User: A loop leucine, flanked by threonine and serine, marks this site on a cyanobacterial peptidase A2 domain-containing protein.

Target: MFWRQAEGLLDTGASVNVLPYELGLQLGLIWENETLSVVLAGNLARFEARAVVVEGQVSSFPAVDLAFAWTQATDVPLILGQANFFFEFEVCFFRARSEFEISPKQVG

Starting nanobody: QVQLQESGGGLVQAGGSLRLSCAASGSISKILYRGWYRQAPGKEREFVAAIAPFFPDNYADSVKGRFTISRDNAKNTVYLQMNSLKPEDTAVYYCAVRPLSSPDYLYWGQGTQVTVSS

The predicted pose of the binder on its target:
Amino acid sequence: MFWRQAEGLLDTGASVNVLPYELGLQLGLIWENETLSVVLAGNLARFEARAVVVEGQVSSFPAVDLAFAWTQATDVPLILGQANFFFEFEVCFFRARSEFEISPKQVG
Amino acid sequence: QVQLQESGGGLVQAGGSLRLSCAASGSISKILYRGWYRQAPGKEREFVAAIAPFFPDNYADSVKGRFTISRDNAKNTVYLQMNSLKPEDTAVYYCAVRPLSSPDYLYWGQGTQVTVSS
């Protein structure tokens, strides 16, 4: 198991999390082992992507299992979207301060 | 430990329809996707369709427009509605589950035979 620090784009307009190809390789994912293809929207639709699970840790919060579309696209950021990043974390936006806060969801 | 039971296979004439069911039991946590694969004699197992909570439904090109995957969460069951069946659809159909956990892999059912006669 490999851990990598990464910066993710919080994107409330993204319906899914998107994992860049190279980052998946650095995490030890093997393309040939993932069997479910997924089709992404927009300009990513022309690139093949496959469904994967990656453990994600934000700051010192407990790690959670995140579903990603692992794309072969080369110029895509790590995208954290509605399914399932925003199901695992509460995100509050403070527009007047150009800030946001992330906290783990309460269990139960 | 998830257990998968397929049903609904059988013999049907070309142009006909069948609905396959895959009931899941056992300890099922969060799921990345559930799907159907098939294997014809002498061929490798191939993807047919998948349904996922986080991704759009996906279909192999050979079945698009003819097959529809769906789910009934109350019965913990996934269905494959197969219309306009062709002899080329003859295969053993397997359901599969990919858990939302790492490191994990597909769990498979035992399969159900679908035979399409011309």
């Amino acid at each position: 198991m490999f851990w990598r620090q990464a910066e993710g784009l919080l994107d409330t307009g993204a319906s899914v999390n998107v994992l860049p190809y190279e980052l998946g390789l650095q995490l030890g994912l093997i393309w040939e082992n993932e069997t479910l293809s997924v089709v992404l929207a927009g300009n990513l639709a022309r690139f093949e992507a496959r469904a994967v699970v990656v453990e994600g840790q934000v700051s010192s919060f407990p790690a959670v299992d995140l579903a990603f579309a692992w794309t072969q696209a080369t110029d895509v950021p790590l995208i954290l979207g509605q399914a399932n990043f925003f199901f695992e974390f509460e995100v509050c936006f403070f527009r007047a301060r150009s800030e946001f806060e992330i906290s783990p969801k309460q269990v139960g | 430990q998830v257990q998968l039971q397929e049903s609904g296979g059988g013999l049907v004439q070309a142009g006909g329809s069948l609905r396959l069911s895959c009931a899941a039991s056992g300890s099922i946590s969060k799921i990345l996707y559930r799907g159907w694969y098939r294997q014809a004699p002498g061929k490798e197992r191939e993807f047919v369709a998948a349904i996922a909570p986080f991704f759009p439904d996906n279909y192999a090109d050979s079945v698009k427009g003819r097959f529809t995957i769906s789910r009934d969460n109350a019965k913990n069951t996934v269905y494959l509605q197969m219309n306009s069946l062709k002899p080329e659809d003859t295969a053993v159909y397997y359901c599969a589950v990919r858990p939302l956990s790492s490191p994990d892999y597909l769990y498979w059912g035992q399969g159900t035979q679908v035979t399409v006669s011309s």

Numbering runs sequentially along each chain. How do they meet?

Advisor: That leucine, target Leu36, touches binder Tyr33 in CDR1, framework Phe47 and Ala50 in CDR2. Other binder residues cover neighboring, largely nonpolar strands. All structures and outcomes here are computed, not measured. Each design is compared with its parent, the best so far.

User: In CDR2, Ala50 touches target Leu36, Phe54 meets target Ala67 and Phe87, Asn58 hydrogen-bonds to target Ser37's backbone, and Pro56 has no steady partner. Is p.Ala50Ser/p.Phe54Thr/p.Pro56Met/p.Asn58His worse at binding?

Advisor: Yes, it is predicted to be far worse, with no reliable binding geometry. Losing the ring may uncover a nonpolar patch, though any of the changes could contribute.

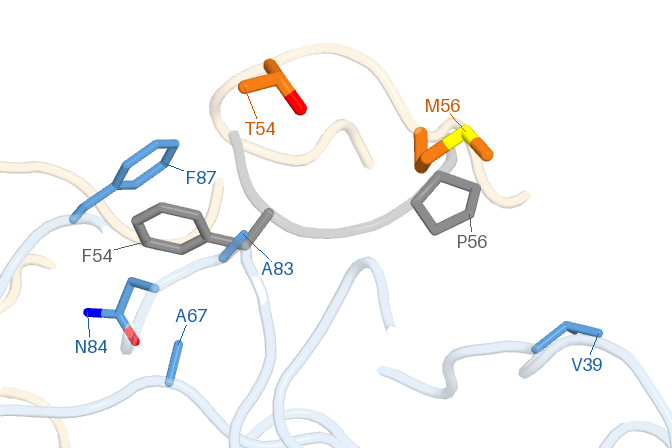
Overlaid on the parent's pose, p.Phe54Thr/p.Pro56Met appears with target Val39 and Phe87 (old side chains gray, new orange, target blue). Only one of the repeated predictions is pictured each time, with dashes for its possible hydrogen bonds; the text follows the consensus of the predictions, so the two can differ.

User: In CDR3, Leu100 contacts target Val53 and Ala67, Ser102 grazes the target, and Asp104 lacks a steady contact. True or false: p.Phe54Tyr/p.Leu100Phe/p.Ser102Pro/p.Asp104Gly changes binding very little.

Advisor: False; predicted binding improves greatly, and this becomes the parent. Tyr54 keeps the old ring's partners, Phe100 meets target Val53 and Asp65, and Pro102 makes no lasting contact. Target Glu34 gains a backbone hydrogen bond from binder Gly104 and a salt bridge with binder Arg98, while binder Lys30 loses its bridge to target Glu88. Removing aspartate may ease the approach to an acidic surface.

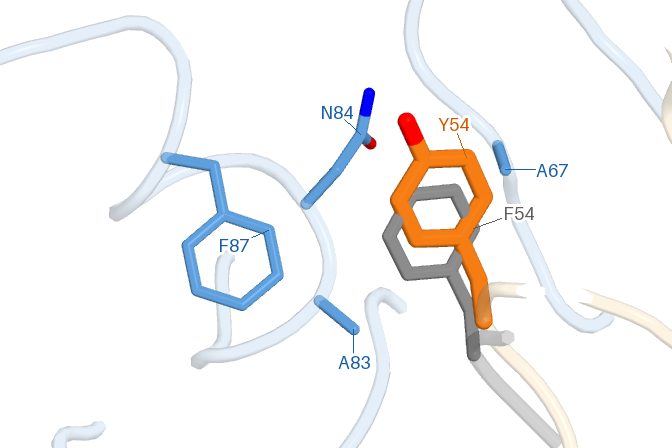
The change p.Phe54Tyr appears beside target Ala67, Ala83, Asn84 and Phe87.

User: CDR2's Phe55 nestles among target Val16, Val38, Ala51, Ala67, Phe68 and Ala69. What happens with p.Phe55Leu/p.Arg98Lys/p.Gly104Asp, which also alters both partners of target Glu34?

Advisor: Modelled binding deteriorates sharply, and the placement becomes uncertain. Leucine may underfill the hydrophobic patch, and aspartate may repel the glutamate.

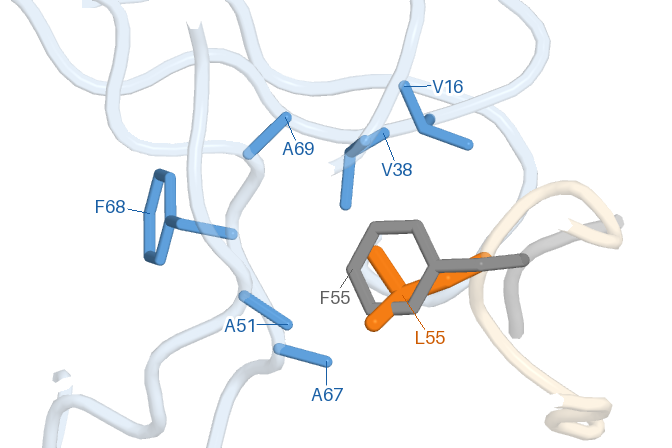
Target Val16, Val38 and Phe68 are drawn around p.Phe55Leu.

User: Binder Tyr33 hydrogen-bonds to target Thr35, as binder Asn58 does to target Ser37. Does p.Tyr33Phe/p.Phe55Asn/p.Asn58Thr push affinity up or down?

Advisor: Far down, by prediction, without a dependable complex. Burying a polar amide in place of binder Phe55 is plausibly costly.

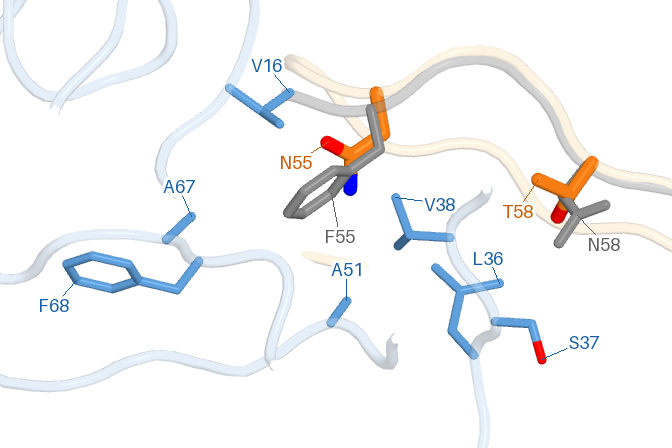
Laid onto the parent's pose, p.Phe55Asn/p.Asn58Thr appears with target Ser37, Val38 and Phe68.

User: CDR1's Leu32 lies against target Ala51, Val52 and Val53, and CDR3's Leu106 brushes target Thr35. Tell me if p.Leu32Gly/p.Tyr33Gln/p.Gly104Ala/p.Leu106Gly compromises binding.

Advisor: Yes, computed binding suffers severely, and no clear interface emerges. Stripping CDR1 of its leucine and ring probably sacrifices nonpolar packing.

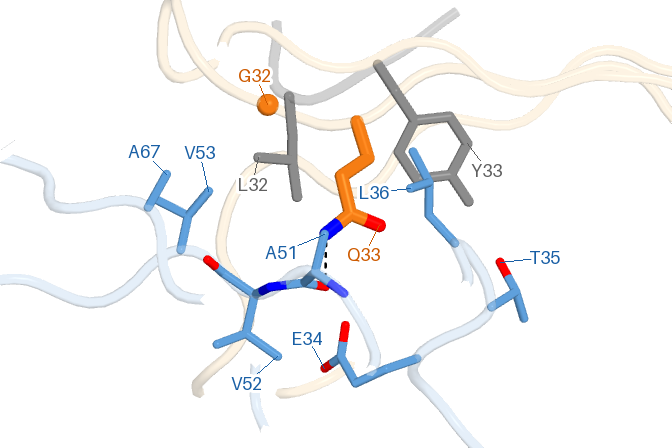
The view shows p.Leu32Gly/p.Tyr33Gln with target Thr35, Leu36 and Val53.

User: Binder Tyr33 and Phe100 cover target Leu36 and Val53, while binder Arg98 and Gly104 hold target Glu34. Is p.Tyr33Trp/p.Arg98Ile/p.Phe100Trp/p.Gly104Arg worse than the parent?

Advisor: Yes, much worse in the prediction, which cannot place it reliably. Isoleucine cannot form the salt bridge, and the tryptophans may crowd the interface.

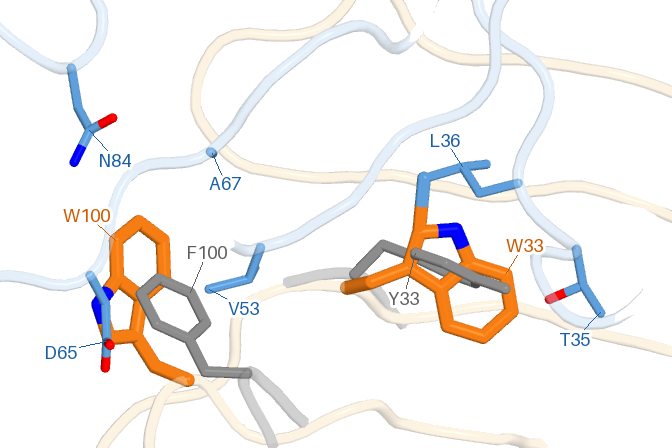
Target Leu36, Val53 and Asp65 accompany p.Tyr33Trp/p.Phe100Trp.

User: True or false: p.Tyr33Glu/p.Tyr54Gly/p.Phe55Asn/p.Phe100Asp, replacing rings that touch target Leu36, Phe87, Phe68 and Val53, makes little difference.

Advisor: False; expected binding falls steeply, with no settled orientation. Lost hydrophobic surface and added negative charge near target acids are both plausible causes.

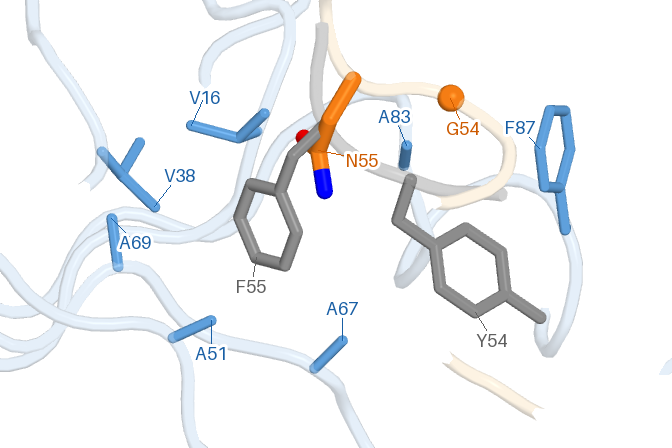
On the parent's pose, p.Tyr54Gly/p.Phe55Asn is shown with target Val38, Ala67 and Phe87.

User: What happens when p.Arg98Gly/p.Phe100Leu/p.Gly104Tyr replaces the CDR3 residues contacting target Glu34, Val53 and Asp65?

Advisor: Binding is predicted to deteriorate greatly, leaving the contacts uncertain. Glycine offers the glutamate no charge partner, and tyrosine may not fit the loop's shape.

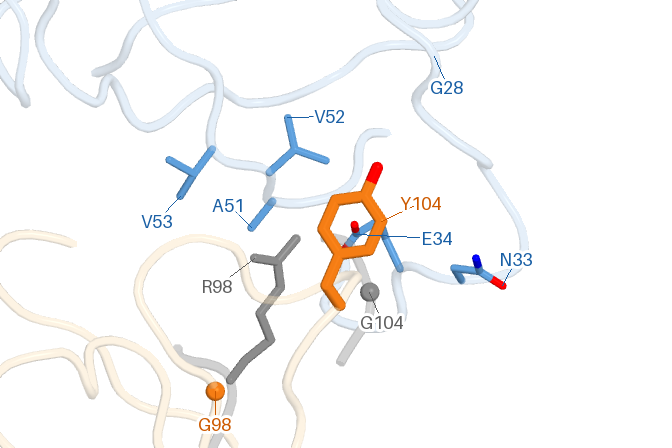
Superimposed on the parent's pose, p.Arg98Gly/p.Gly104Tyr appears with target Asn33, Glu34 and Val53.

User: The combination p.Tyr33Asp/p.Tyr54Phe/p.Phe100Leu replaces the ring on target Leu36 and restores the starting residues beside target Phe87 and Val53. Does affinity go up or down?

Advisor: Modelled affinity goes far down, with no trustworthy arrangement. Since both restored residues make contacts in the starting complex, aspartate beside the target's leucine is the likeliest cause.

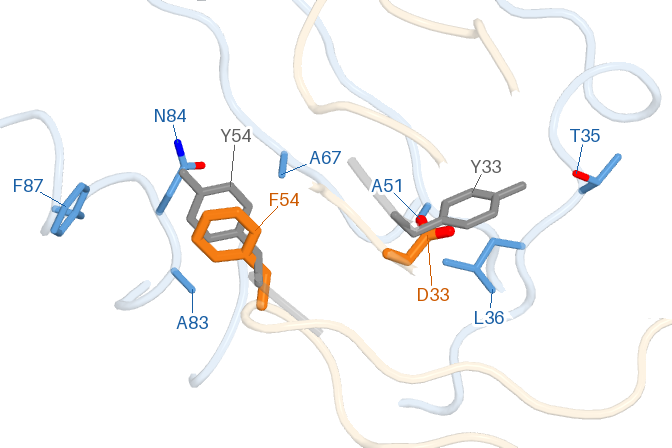
Target Thr35, Leu36 and Phe87 are shown with p.Tyr33Asp/p.Tyr54Phe.

User: Tell me if p.Leu32Tyr/p.Tyr54Thr/p.Leu106Ser, at the contacts with target Val53, Phe87 and Thr35, compromises binding.

Advisor: Yes, heavily, according to the prediction, and the docking is unresolved. Short, branched threonine probably cannot span the patch that binder Tyr54 covers.

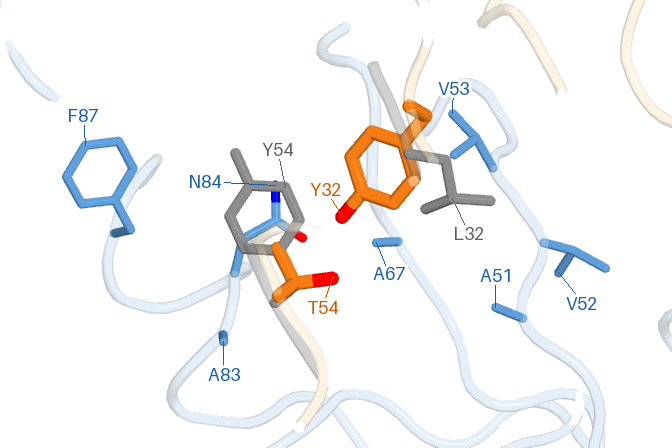
The close-up shows p.Leu32Tyr/p.Tyr54Thr with target Val53, Ala67 and Phe87.

User: Is p.Leu32Val/p.Tyr54Lys/p.Arg98Gln/p.Leu106Ile worse? It alters those same positions plus the arginine paired with target Glu34.

Advisor: Yes, computed binding is far weaker, with no convincing fit. Lysine may bring charge onto a mostly nonpolar patch, while glutamine removes charge where it seems useful.

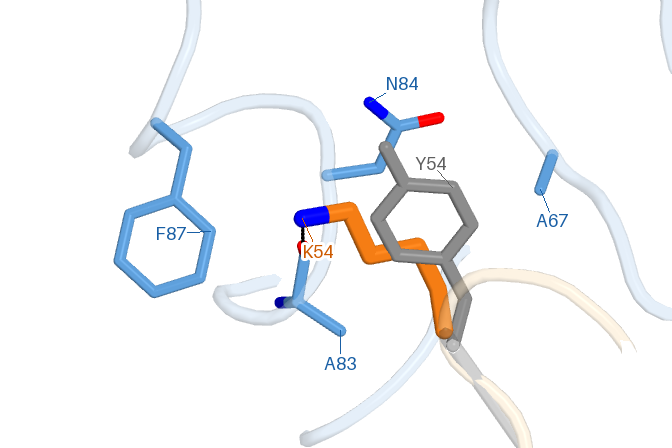
Target Ala67, Ala83, Asn84 and Phe87 frame p.Tyr54Lys.

User: True or false: p.Leu32Phe/p.Tyr33Asn/p.Tyr54Trp/p.Gly104Arg, at the contacts with target Val53, Leu36, Phe87 and Glu34, leaves binding about level.

Advisor: False; predicted binding deteriorates. Phe32 adds target Ala67, and Trp54 keeps the tyrosine's partners. Arg104 trades target Glu34 for a salt bridge with target Asp65 and contact with target Val53 and Val54, while Arg98 gains a hydrogen bond to target Asn33's backbone. However, binder Asn33 loses the bond to target Thr35 and only skims target Leu36, which also loses binder Phe47. Uncovering that leucine may outweigh the gains.

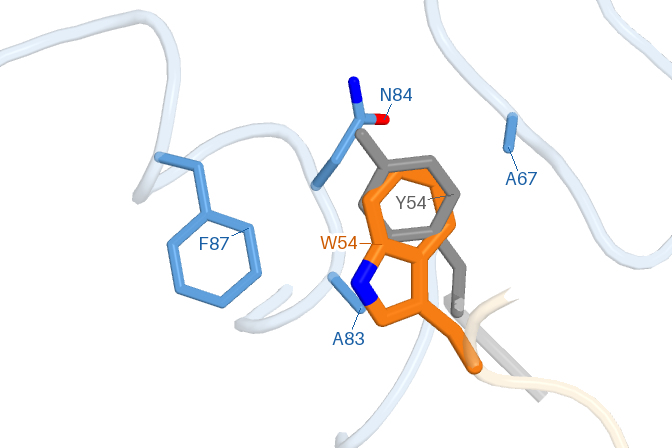
The change p.Tyr54Trp is drawn with target Ala67, Asn84 and Phe87.

User: What happens with p.Tyr54Met/p.Asn58Tyr/p.Phe100Leu, where the parent touches target Phe87, Ser37 and Val53?

Advisor: Expected binding drops sharply, and no firm placement results. Flexible aliphatic chains may pack less well than the rings, or the new tyrosine may crowd the target loop.

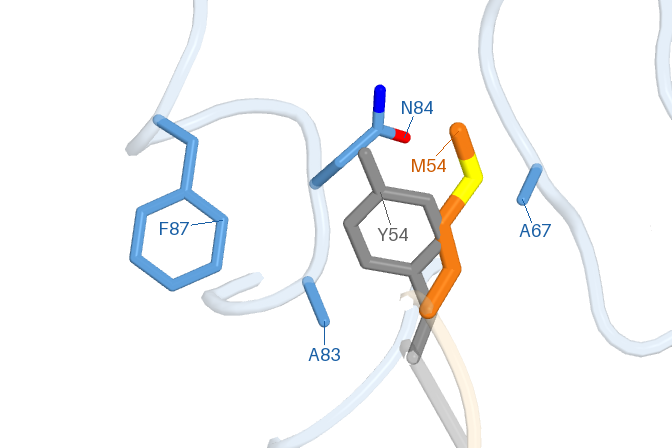
Target Ala67, Ala83 and Phe87 appear beside p.Tyr54Met.

User: Does p.Leu32Met/p.Tyr54Gln/p.Leu106His, replacing the partners of target Val53, Phe87 and Thr35, raise or lower affinity?

Advisor: It greatly lowers predicted affinity, leaving the interface undefined. This fits a preference for an aromatic at binder position 54, although no design isolates that change.

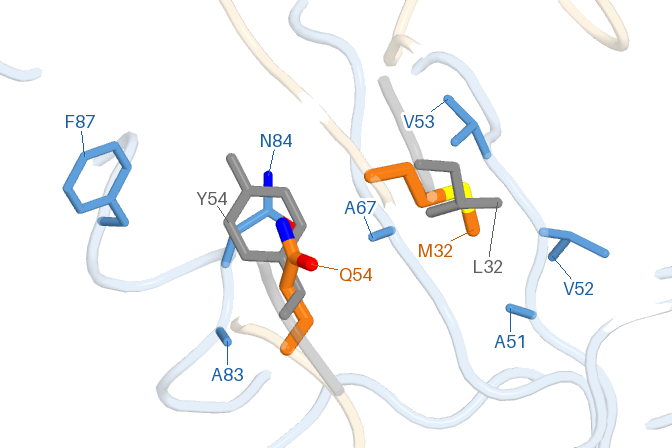
The view places p.Leu32Met/p.Tyr54Gln alongside target Val53, Ala67 and Phe87.

User: Binder Tyr33 and Asn58 hydrogen-bond to target Thr35 and Ser37, while CDR2's Pro53 has no steady partner. Tell me if p.Tyr33Phe/p.Pro53Lys/p.Asn58Glu compromises binding.

Advisor: It doesn't; it strengthens predicted binding, and this becomes the parent. Both hydrogen bonds disappear. Binder Phe33 and Glu58 rest against target Leu36, binder Ala50 now only grazes it, and Lys53 makes no lasting contact. These contacts don't explain the gain, but they suggest the tyrosine's hydroxyl is dispensable.

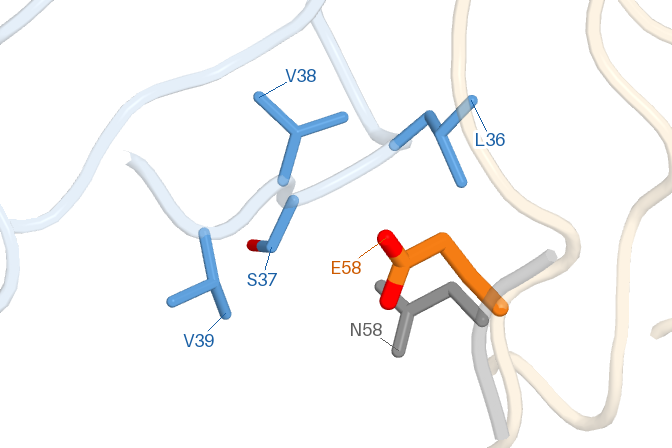
Target Leu36, Ser37, Val38 and Val39 are drawn with p.Asn58Glu.

User: Binder Leu32 and Phe100 share target Val53, and CDR3's Pro103 touches target Met1 and Leu29. Is p.Leu32Pro/p.Ala50Arg/p.Phe100Lys/p.Pro103Tyr worse than this parent?

Advisor: Yes, far worse as modelled, with no credible binding mode. Proline may distort CDR1, and long charged chains probably suit these nonpolar surroundings poorly.

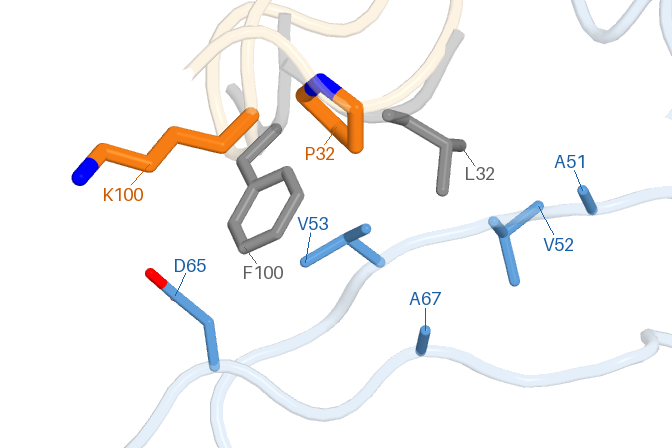
Overlaid on the parent's pose, p.Leu32Pro/p.Phe100Lys appears with target Ala51, Val53 and Asp65.

User: Which design comes out best overall?

Advisor: The one carrying p.Tyr33Phe/p.Pro53Lys/p.Phe54Tyr/p.Asn58Glu/p.Leu100Phe/p.Ser102Pro/p.Asp104Gly. It is predicted to bind far better than the start, through a confidently modelled interface.

Its sequence: QVQLQESGGGLVQAGGSLRLSCAASGSISKILFRGWYRQAPGKEREFVAAIAKYFPDEYADSVKGRFTISRDNAKNTVYLQMNSLKPEDTAVYYCAVRPFSPPGYLYWGQGTQVTVSS

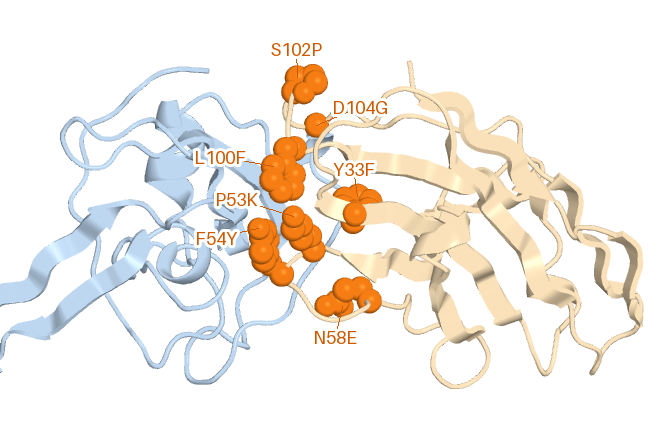
The whole final complex shows the target in pale blue and the binder in pale orange, with changed side chains as orange spheres.

User: What does this target want from a binder?

Advisor: The predictions favor broad hydrophobic coverage, although grouped changes make each position's role an inference. Aromatic Tyr54 covers target Ala67, Ala83, Asn84 and Phe87, and Phe55 fills the patch around target Val38 and Phe68. Binder Leu32 and Phe100 cover target Val53, while binder Pro103 meets target Met1 and Leu29. Binder Phe33, Phe47 and Glu58 surround target Leu36.

The favored polar links join framework Tyr37 to target Thr35, and the binder's positive Arg98 and small Gly104 to target Glu34. The predictions disfavor designs that remove rings at binder positions 33, 54 or 55, put charge at 100, or give up Arg98 or Gly104.